The target was the [ribosomal protein bS18]-alanine N-acetyltransferase of a Gammaproteobacteria bacterium.

Target sequence: MAADPSLGAIRFRAMGGLDLDTVVKIETESYEFPWLRRTFEDCLTASYECWIGELLGREERDEIIGHGILNVSADEAHLLNICVKKQSQGRGFGRDIVGYLIDRAKAKRAQTMFLEVRPSNAIARELYDSVGFRQIGIRKGYYPALEGREDGLVLALSLDGE

The binder was a nanobody (VHH), and both chains were numbered sequentially, without an antibody numbering scheme.

Starting sequence: QVKLEESGGGLVQAGGSLRLSCAASGSTPIIGKMGWFRQAPGKEREFVADIFWNSGYTYYADSVKGRFTIYRDNYKNTVYLQMNSLKPEDTAVYYCNALVPSSFIDYWGQGTQVTVSS

Structure prediction before any mutation:
Amino acid sequence: MAADPSLGAIRFRAMGGLDLDTVVKIETESYEFPWLRRTFEDCLTASYECWIGELLGREERDEIIGHGILNVSADEAHLLNICVKKQSQGRGFGRDIVGYLIDRAKAKRAQTMFLEVRPSNAIARELYDSVGFRQIGIRKGYYPALEGREDGLVLALSLDGE
Amino acid sequence: QVKLEESGGGLVQAGGSLRLSCAASGSTPIIGKMGWFRQAPGKEREFVADIFWNSGYTYYADSVKGRFTIYRDNYKNTVYLQMNSLKPEDTAVYYCNALVPSSFIDYWGQGTQVTVSS
């Protein structure tokens, strides 16, 4: 580990159809209400910004550790899905993926990035707050839950002047 | 923005079936939740069913559980409501509703009439 500074670095590449088995596995293992495979397929067909995060492998090959889905339309970006492989959580990879999606949104000249998050997802809320997202609203019953529904907090980040 | 267009309403005898459709079109790339409400004459609009688009999870009003099934199309931004074992009490105008990411405005269709005769 000591000699190669690129070992363990996260790298980003475009998601393709061949990644979907792994993406769906990661999604299903990480969320109580995961996206369907078809939802990821629809994002690829619609040419959304669909990204894979990988760790550089030592001997064999890179490891997919997470994914992110972004859509940019006009001057708005929407972070639609983000997931870190369960075994890789708690190591800052979520922040790395969010940062990359922000870079993509800026490259497409978006002025504002929006997302929704469950109030109960304290870890994601802390991450988004630390990046500079601020709550701008609430969508009642936006998320499924085991006992009814959960509201969605709507967060926004200004991308201008950065 | 998003436009919702319902179809599939009509007249049916009690015990019969109908399938309603709601097609979503417009500039919105991803739908968060779609569903159905209904309003009978002289009554308030009431929830019937909805589906969380990305996960496929569904919720139903108690009055329709086991008789109605909501599902999304395999290929299009369209939601269906399969209504079986229809009762005269199901007579109403059925409205499609959608919530989209980052929007604070609910989107509504113009409604489709369902009439269940005894």
């Amino acid at each position: 580990m000591a000699a190669d500074p690129s070992l363990g670095a996260i790298r980003f590449r475009a998601m393709g159809g061949l990644d979907l088995d792994t993406v769906v596995k990661i999604e299903t293992e990480s969320y109580e209400f995961p996206w369907l495979r078809r939802t990821f397929e629809d994002c690829l067909t619609a040419s959304y910004e669909c990204w894979i995060g990988e760790l550089l492998g030592r001997e064999e090959r890179d490891e997919i550790i997470g994914h992110g889905i972004l859509n940019v339309s006009a001057d708005e970006a929407h972070l639609l899905n983000i997931c870190v492989k369960k075994q890789s959580q708690g190591r800052g990879f979520g922040r790395d993926i969010v940062g990359y999606l922000i870079d993509r949104a800026k490259a497409k000249r978006a002025q504002t990035m929006f997302l929704e998050v469950r109030p109960s997802n304290a870890i994601a809320r802390e991450l988004y707050d630390s990046v500079g997202f601020r709550q701008i609203g609430i969508r009642k019953g936006y998320y499924p839950a085991l006992e009814g529904r959960e509201d969605g907090l709507v967060l926004a980040l200004s991308l201008d002047g950065e | 923005q998003v436009k919702l267009e319902e179809s599939g309403g009509g007249l049916v005898q009690a015990g019969g079936s109908l399938r309603l459709s709601c097609a979503a079109s417009g500039s919105t790339p991803i739908i968060g939740k779609m569903g159905w409400f209904r309003q009978a004459p002289g009554k308030e609009r009431e929830f019937v069913a909805d589906i969380f688009w990305n996960s496929g999870y569904t919720y139903y009003a108690d009055s329709v559980k086991g008789r109605f099934t909501i599902y999304r199309d395999n290929y299009k931004n369209t939601v269906y409501l399969q209504m079986n074992s229809l009762k005269p009490e199901d007579t109403a105008v059925y409205y499609c509703n959608a919530l989209v990411p980052s929007s604070f405005i609910d989107y509504w269709g113009q409604g489709t009439q369902v009439t269940v005769s005894s």

The site spanned the target's Phe33–Tyr48 region, strands bearing His78–Leu80 and Phe114–Glu116, and the Ile136–Val154 stretch. All structures and changes in binding were computed, and none was confirmed by measurement. Each variant was made from the incumbent, the best design up to that point, and compared with it.

## Variant 1: F52P

Binder Phe52, in CDR2, packed against target Tyr142, Tyr143, Pro144 and Arg149. By the model's reckoning, F52P was a far weaker binder than the incumbent, and it was dropped. Proline made no lasting contact and the pose shifted, with binder Ser55 and Tyr59 losing contacts while Lys33 and Trp53 found new ones. The aromatic ring had probably anchored the loop, and proline may also have distorted the backbone.

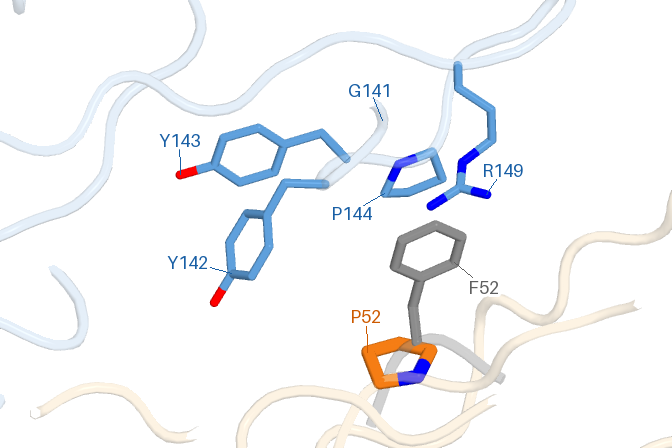
F52P beside target Gly141–Pro144 and Arg149, with the old side chain gray, the new one orange and target residues blue. Each close-up shows one of several predicted models, with close polar atoms joined by dashes; only those that persist from model to model count as bonds in the text.

## Variant 2: G56V

Binder Gly56, in CDR2, only grazed target Leu36. Against the incumbent, G56V likely lost on binding by a wide margin. No reliable pose emerged, so contacts could not explain the result. The loop may have needed glycine's small size or backbone freedom.

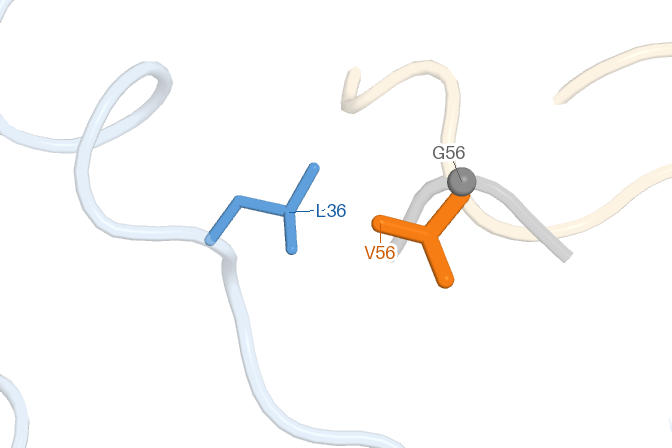
G56V beside target Leu36.

## Variant 3: N54V

Binder Asn54, in CDR2, packed on target Trp35 and Thr39 and made backbone hydrogen bonds with Leu36 and Thr39. N54V sharply weakened predicted affinity, and the model could not place the variant with confidence. Valine, nonpolar and branched next to the backbone, may have disfavored the conformation those bonds required.

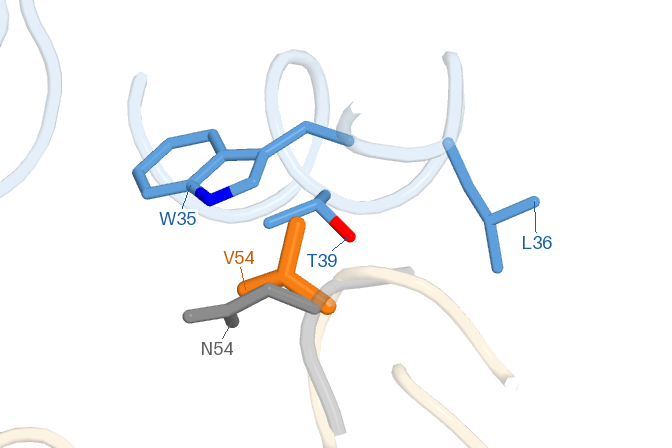
N54V laid onto the earlier design's pose, with target Trp35, Leu36 and Thr39.

## Variant 4: S102F

Binder Ser102, in CDR3, hydrogen-bonded to target His78 and Glu116 and packed on His78 and Phe114. S102F yielded a binder predicted to grip more firmly, and it became the incumbent. Phenylalanine kept a backbone bond to Glu116 and packed against His78, Leu80, Phe114, Leu115 and Glu116. Covering this largely hydrophobic patch apparently outweighed the loss of serine's side-chain bonds and of some packing by binder Phe47, Leu99 and Pro101.

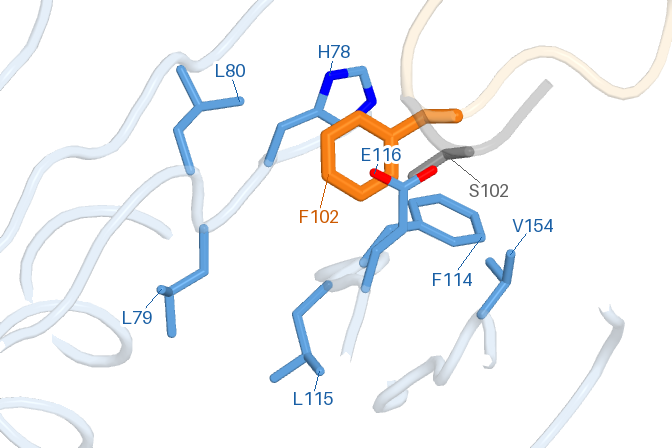
S102F among target His78–Leu80, Phe114–Glu116 and Val154.

## Variant 5: D50W

Binder Asp50, in CDR2, formed a salt bridge with target Arg149. D50W was dropped, as it was expected to bind worse. Tryptophan packed on the arginine but could not pair with its charge, and binder Tyr59 lost its contacts with target Pro144 and the backbone of Ala145 and Gly148. The ring's bulk may have compounded the missing salt bridge.

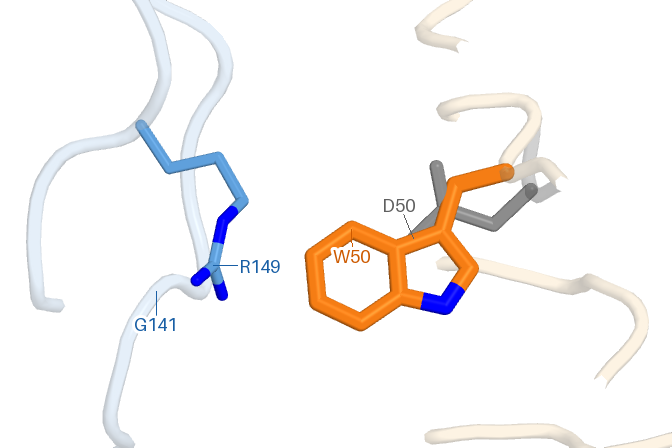
D50W with target Gly141 and Arg149.

## Variant 6: T28D/D50F/Y59T

Binder Thr28, in CDR1, brushed target Tyr48, and Asp50 paired with Arg149. Binder Tyr59, in CDR2, packed on target Pro144, Gly148 and Arg149 and bonded to the backbone of Ala145 and Gly148.

By the model's reckoning, this variant was a much weaker binder. Asp28 had no stable partner, Phe50 merely packed on Arg149, and Thr59 scarcely reached Gly148. Binder Arg72 and Asp73 also lost contacts with target Arg38 and Asp42. Loosening the hold on the Arg149 loop was a plausible cause, though no single mutation could be blamed.

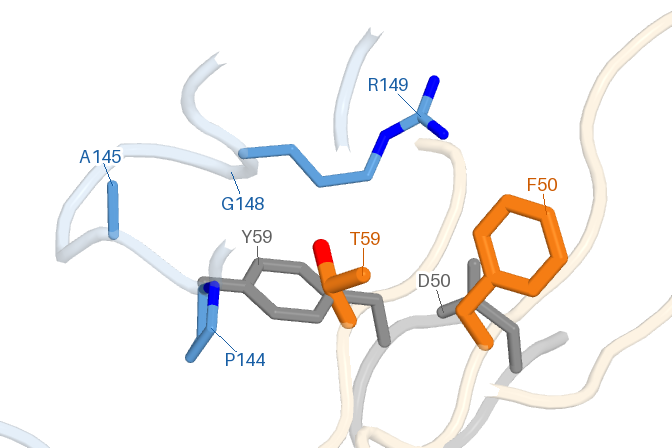
Y59T and D50F with target Pro144, Ala145, Gly148 and Arg149.

## Variant 7: P29F

Binder Pro29, in CDR1, rested on target Ala46 and Tyr48. Against the incumbent, P29F likely lost on binding. Phenylalanine found no lasting contact, and binder Arg72 stopped packing on target Arg38. The large ring may have fitted poorly at this edge of the interface.

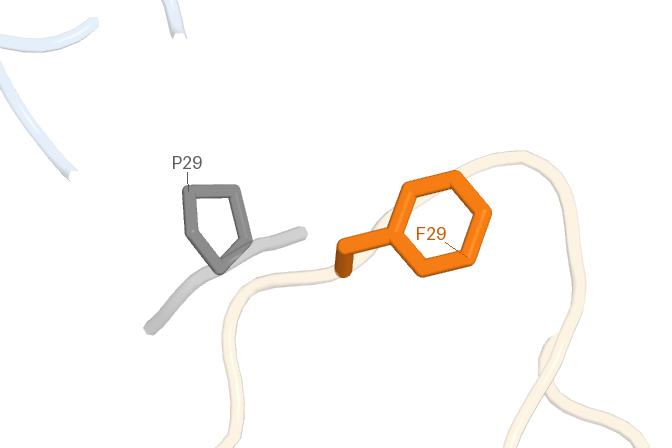
P29F with the old binder laid onto the new pose and no target residue close enough to draw.

## Variant 8: D50P

Binder Asp50 still held its salt bridge to target Arg149. D50P greatly weakened predicted affinity and left no trustworthy pose. Like the aromatic replacements, proline removed the charge, and it probably also disrupted the strand leading into the CDR2 loop.

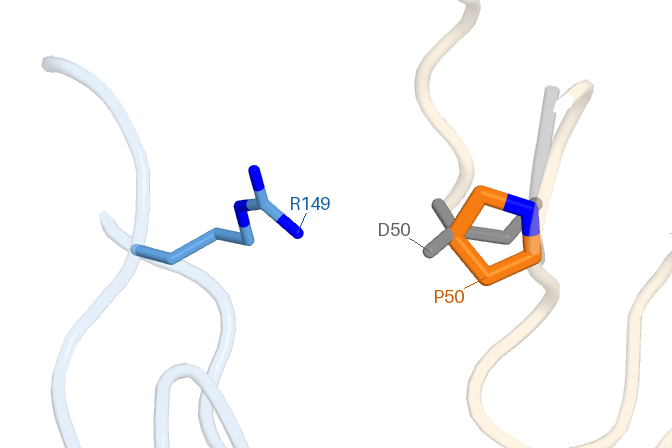
D50P beside target Arg149.

## Variant 9: T28I

Binder Thr28 made only glancing contact with target Tyr48. T28I yielded a binder expected to grip less firmly. Isoleucine made no persistent contact, and so small a change at the interface did not explain the decline.

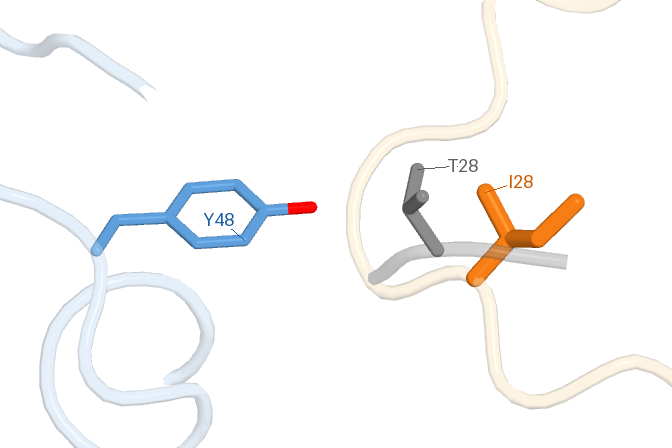
T28I near target Tyr48.

## Variant 10: N54D

Binder Asn54 lay against target Trp35 and Thr39, with backbone bonds to Leu36 and Thr39. N54D was dropped, with binding predicted to be worse. Aspartate kept both backbone bonds and added a hydrogen bond to Trp35, but no longer packed on Thr39. Partly burying a charge may have cost more than the new bond returned.

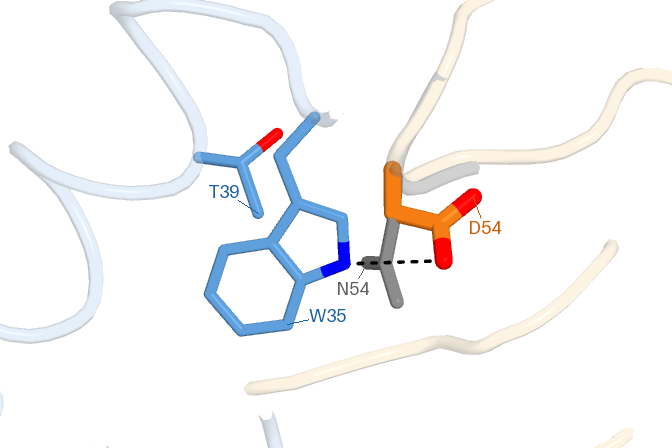
N54D with target Trp35 and Thr39.

## Variant 11: P29L/K33S/V100I

Binder Pro29 packed on target Ala46 and Tyr48. Binder Lys33, in CDR1, bonded to the backbone of target Gly141 but sat near the like-charged Arg149. In CDR3, Val100 made a backbone bond to target Arg139.

By the model's reckoning, this variant was about as good a binder as the incumbent, which stayed. Ile100 kept the backbone bond, Leu29 had no stable contact, and Ser33 only skimmed Arg149. Binder Tyr59 and Arg72 also lost some contacts. Relief of charge repulsion may have offset the losses.

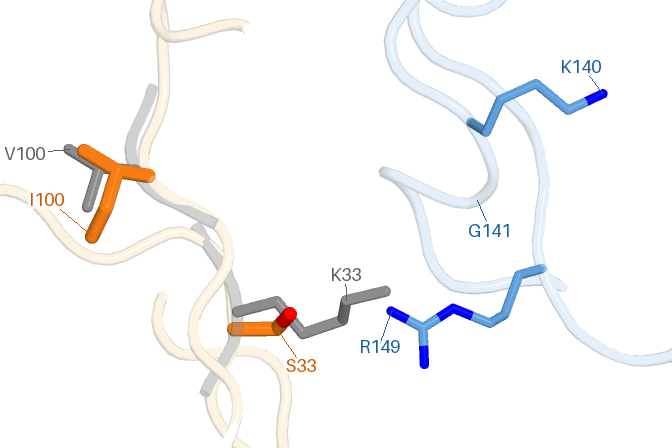
K33S and V100I with target Lys140, Gly141 and Arg149.

## Variant 12: P101R

Binder Pro101, in CDR3, lay just within reach of target Glu116, Arg139 and Tyr142. Against the incumbent, P101R likely won on binding, and it was carried forward alongside S102F. Arginine formed a salt bridge with Glu116, hydrogen-bonded to Tyr142 and the Leu80 backbone, and packed on all three. Binder Leu99 gained packing on target Arg139 and Tyr142, while Pro29 and Arg72 lost theirs on Tyr48 and Arg38. A long, positive side chain seemed to fill underused space beside an acidic partner.

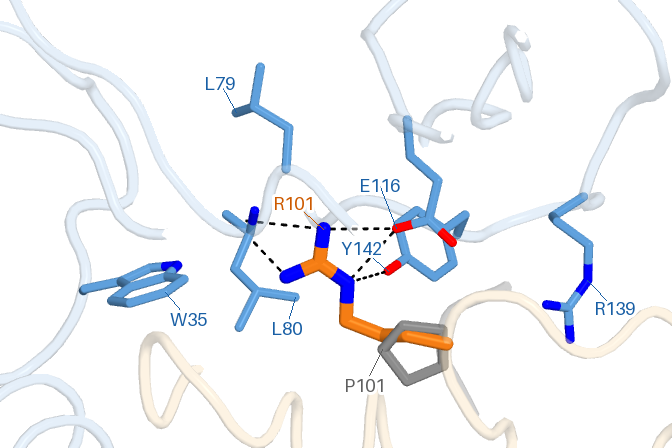
P101R among target Trp35, Leu79, Leu80, Glu116, Arg139 and Tyr142.

## Variant 13: G56M/F102R/I105D

Binder Gly56 grazed target Leu36, Phe102 covered the patch around His78 and Phe114, and Ile105, in CDR3, brushed Arg139. Together the mutations severely weakened predicted affinity, and no dependable pose was found. Replacing the glycine and putting a charge on the hydrophobic patch were both suspects, but the effects could not be separated.

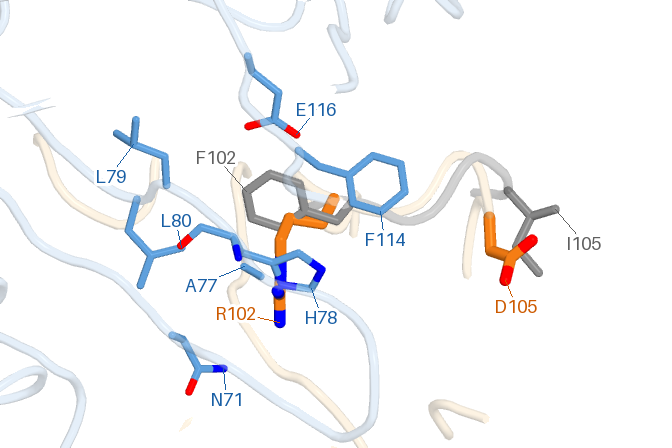
F102R and I105D laid onto the earlier design's pose, with target residues including His78, Leu80, Phe114 and Glu116.

## Variant 14: N54Q

Binder Asn54 retained its contacts with target Trp35, Leu36 and Thr39. N54Q yielded a binder predicted to grip about as firmly, and the incumbent stood. Glutamine reproduced the packing and both backbone bonds. Set beside valine and aspartate, it suggested that a neutral amide suited this position, with some latitude in length.

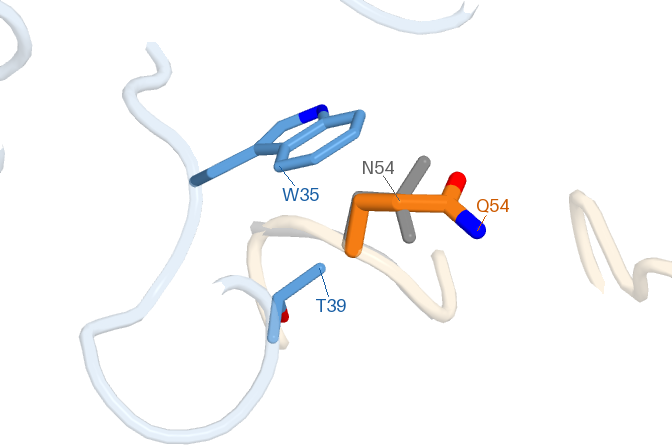
N54Q with target Trp35 and Thr39.

## Variant 15: S103K

Binder Ser103, in CDR3, bonded through its backbone to target Arg139. S103K brought no real gain or loss in modelled binding and was not kept. Lysine preserved the bond, while binder Phe104 lost packing on Arg139 and Arg72 returned to target Arg38. The side chain probably mattered little because the main chain made the contact.

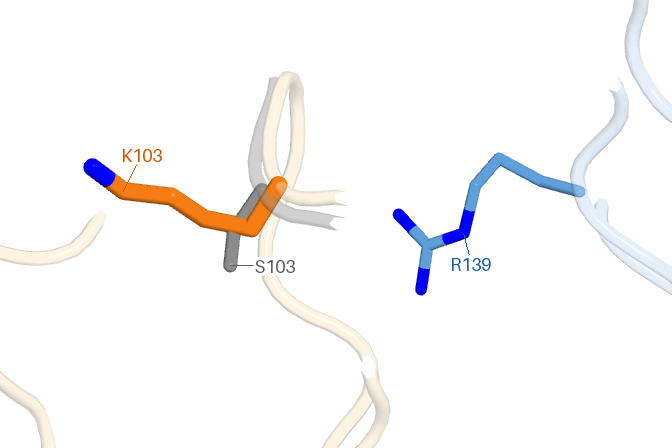
S103K beside target Arg139.

## Variant 16: G56T/Y57W/L99F

Binder Gly56 skimmed target Leu36, its neighbor Tyr57 packed on Phe33 and Pro144, and Leu99, in CDR3, packed on Arg139 and Tyr142. By the model's reckoning, this variant was a weaker binder. Thr56 packed on Leu36, Trp57 kept tyrosine's partners, and Phe99 held Arg139 but lost Tyr142. Binder Ile30 also reached target Leu80. The lost Tyr142 contact or strain from replacing glycine could have been responsible, but neither was isolated.

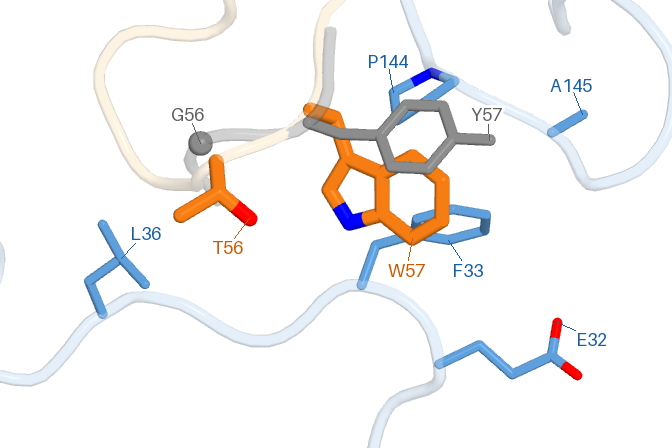
Y57W and G56T with target Glu32, Phe33, Leu36, Pro144 and Ala145.

## Variant 17: P29L

By this stage binder Pro29 had no stable contact with the target. Against the incumbent, P29L likely tied on binding, and it was not adopted. Leucine made no lasting contact either, consistent with a now peripheral position. New framework contacts, from binder Phe47 to target Arg149 and from Asn74 to Arg38, brought no evident benefit.

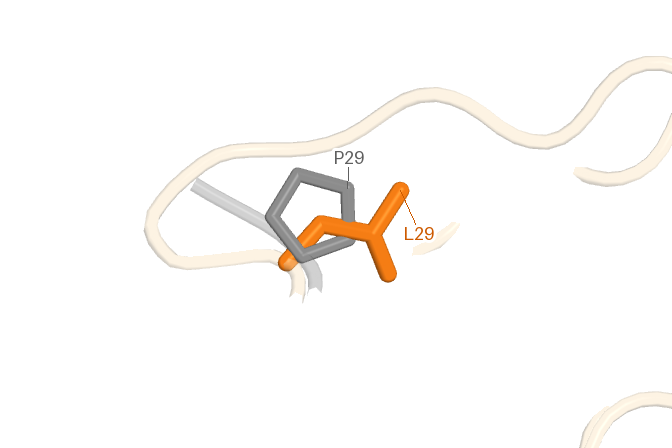
P29L, with no target residue close enough to draw.

## Variant 18: G32N/K33N/N54Q

Binder Gly32, in CDR1, had no regular partner, Lys33 bonded to target Gly141 near Arg149, and Asn54 lay on Trp35, Leu36 and Thr39. The combination improved predicted affinity and became the incumbent.

Asn32 packed on target Tyr142 and hydrogen-bonded to its backbone. Asn33 gave up the Gly141 bond but removed the like charge near Arg149, and Gln54 kept asparagine's contacts. Binder Ile30 gained packing on target Leu80, while Leu99, Arg101 and Phe104 lost contacts with Arg139, Tyr142 and Ile136, respectively. Since N54Q alone had tied, the CDR1 pair was the likelier source of the gain, though neither mutation was tested singly.

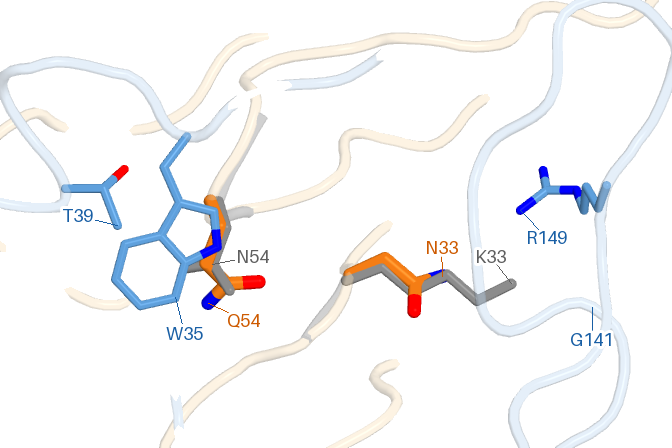
N54Q and K33N with target Trp35, Thr39, Gly141 and Arg149.

## The final design

The best design carried G32N/K33N/N54Q/P101R/S102F. It was predicted to bind far better than the starting nanobody, with a confidently modelled interface.

Final sequence: QVKLEESGGGLVQAGGSLRLSCAASGSTPIINNMGWFRQAPGKEREFVADIFWQSGYTYYADSVKGRFTIYRDNYKNTVYLQMNSLKPEDTAVYYCNALVRFSFIDYWGQGTQVTVSS

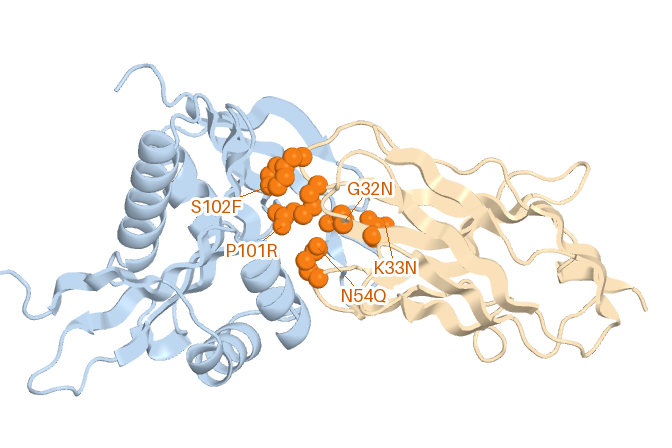
The whole final complex, with the target pale blue, the binder pale orange and side chains that differ from the start as orange spheres.

## What the predictions favored

In CDR3, the predictions favored an aromatic ring at binder position 102, against target His78, Leu80 and Phe114, and a long positive side chain at 101, paired with Glu116. Positions 100 and 103 held target Arg139 through their backbones and tolerated the replacements tried.

In CDR2, they favored an acid at 50 opposite target Arg149, an aromatic ring at 52 against Tyr142–Pro144, a neutral amide at 54 and glycine at 56. Binder Tyr57 and Tyr59 completed the hold around target Pro144, although neither was varied alone. In CDR1, neutral polar residues at 32 and 33 were favored as a pair, reaching target Tyr142 without putting a positive charge near Arg149.

The changes to avoid were proline at 50 or 52, aromatic replacements for Asp50, valine or aspartate at 54, and valine or, less certainly, other side chains at 56. Larger hydrophobic residues at 28 and 29 offered no predicted gain and sometimes a loss.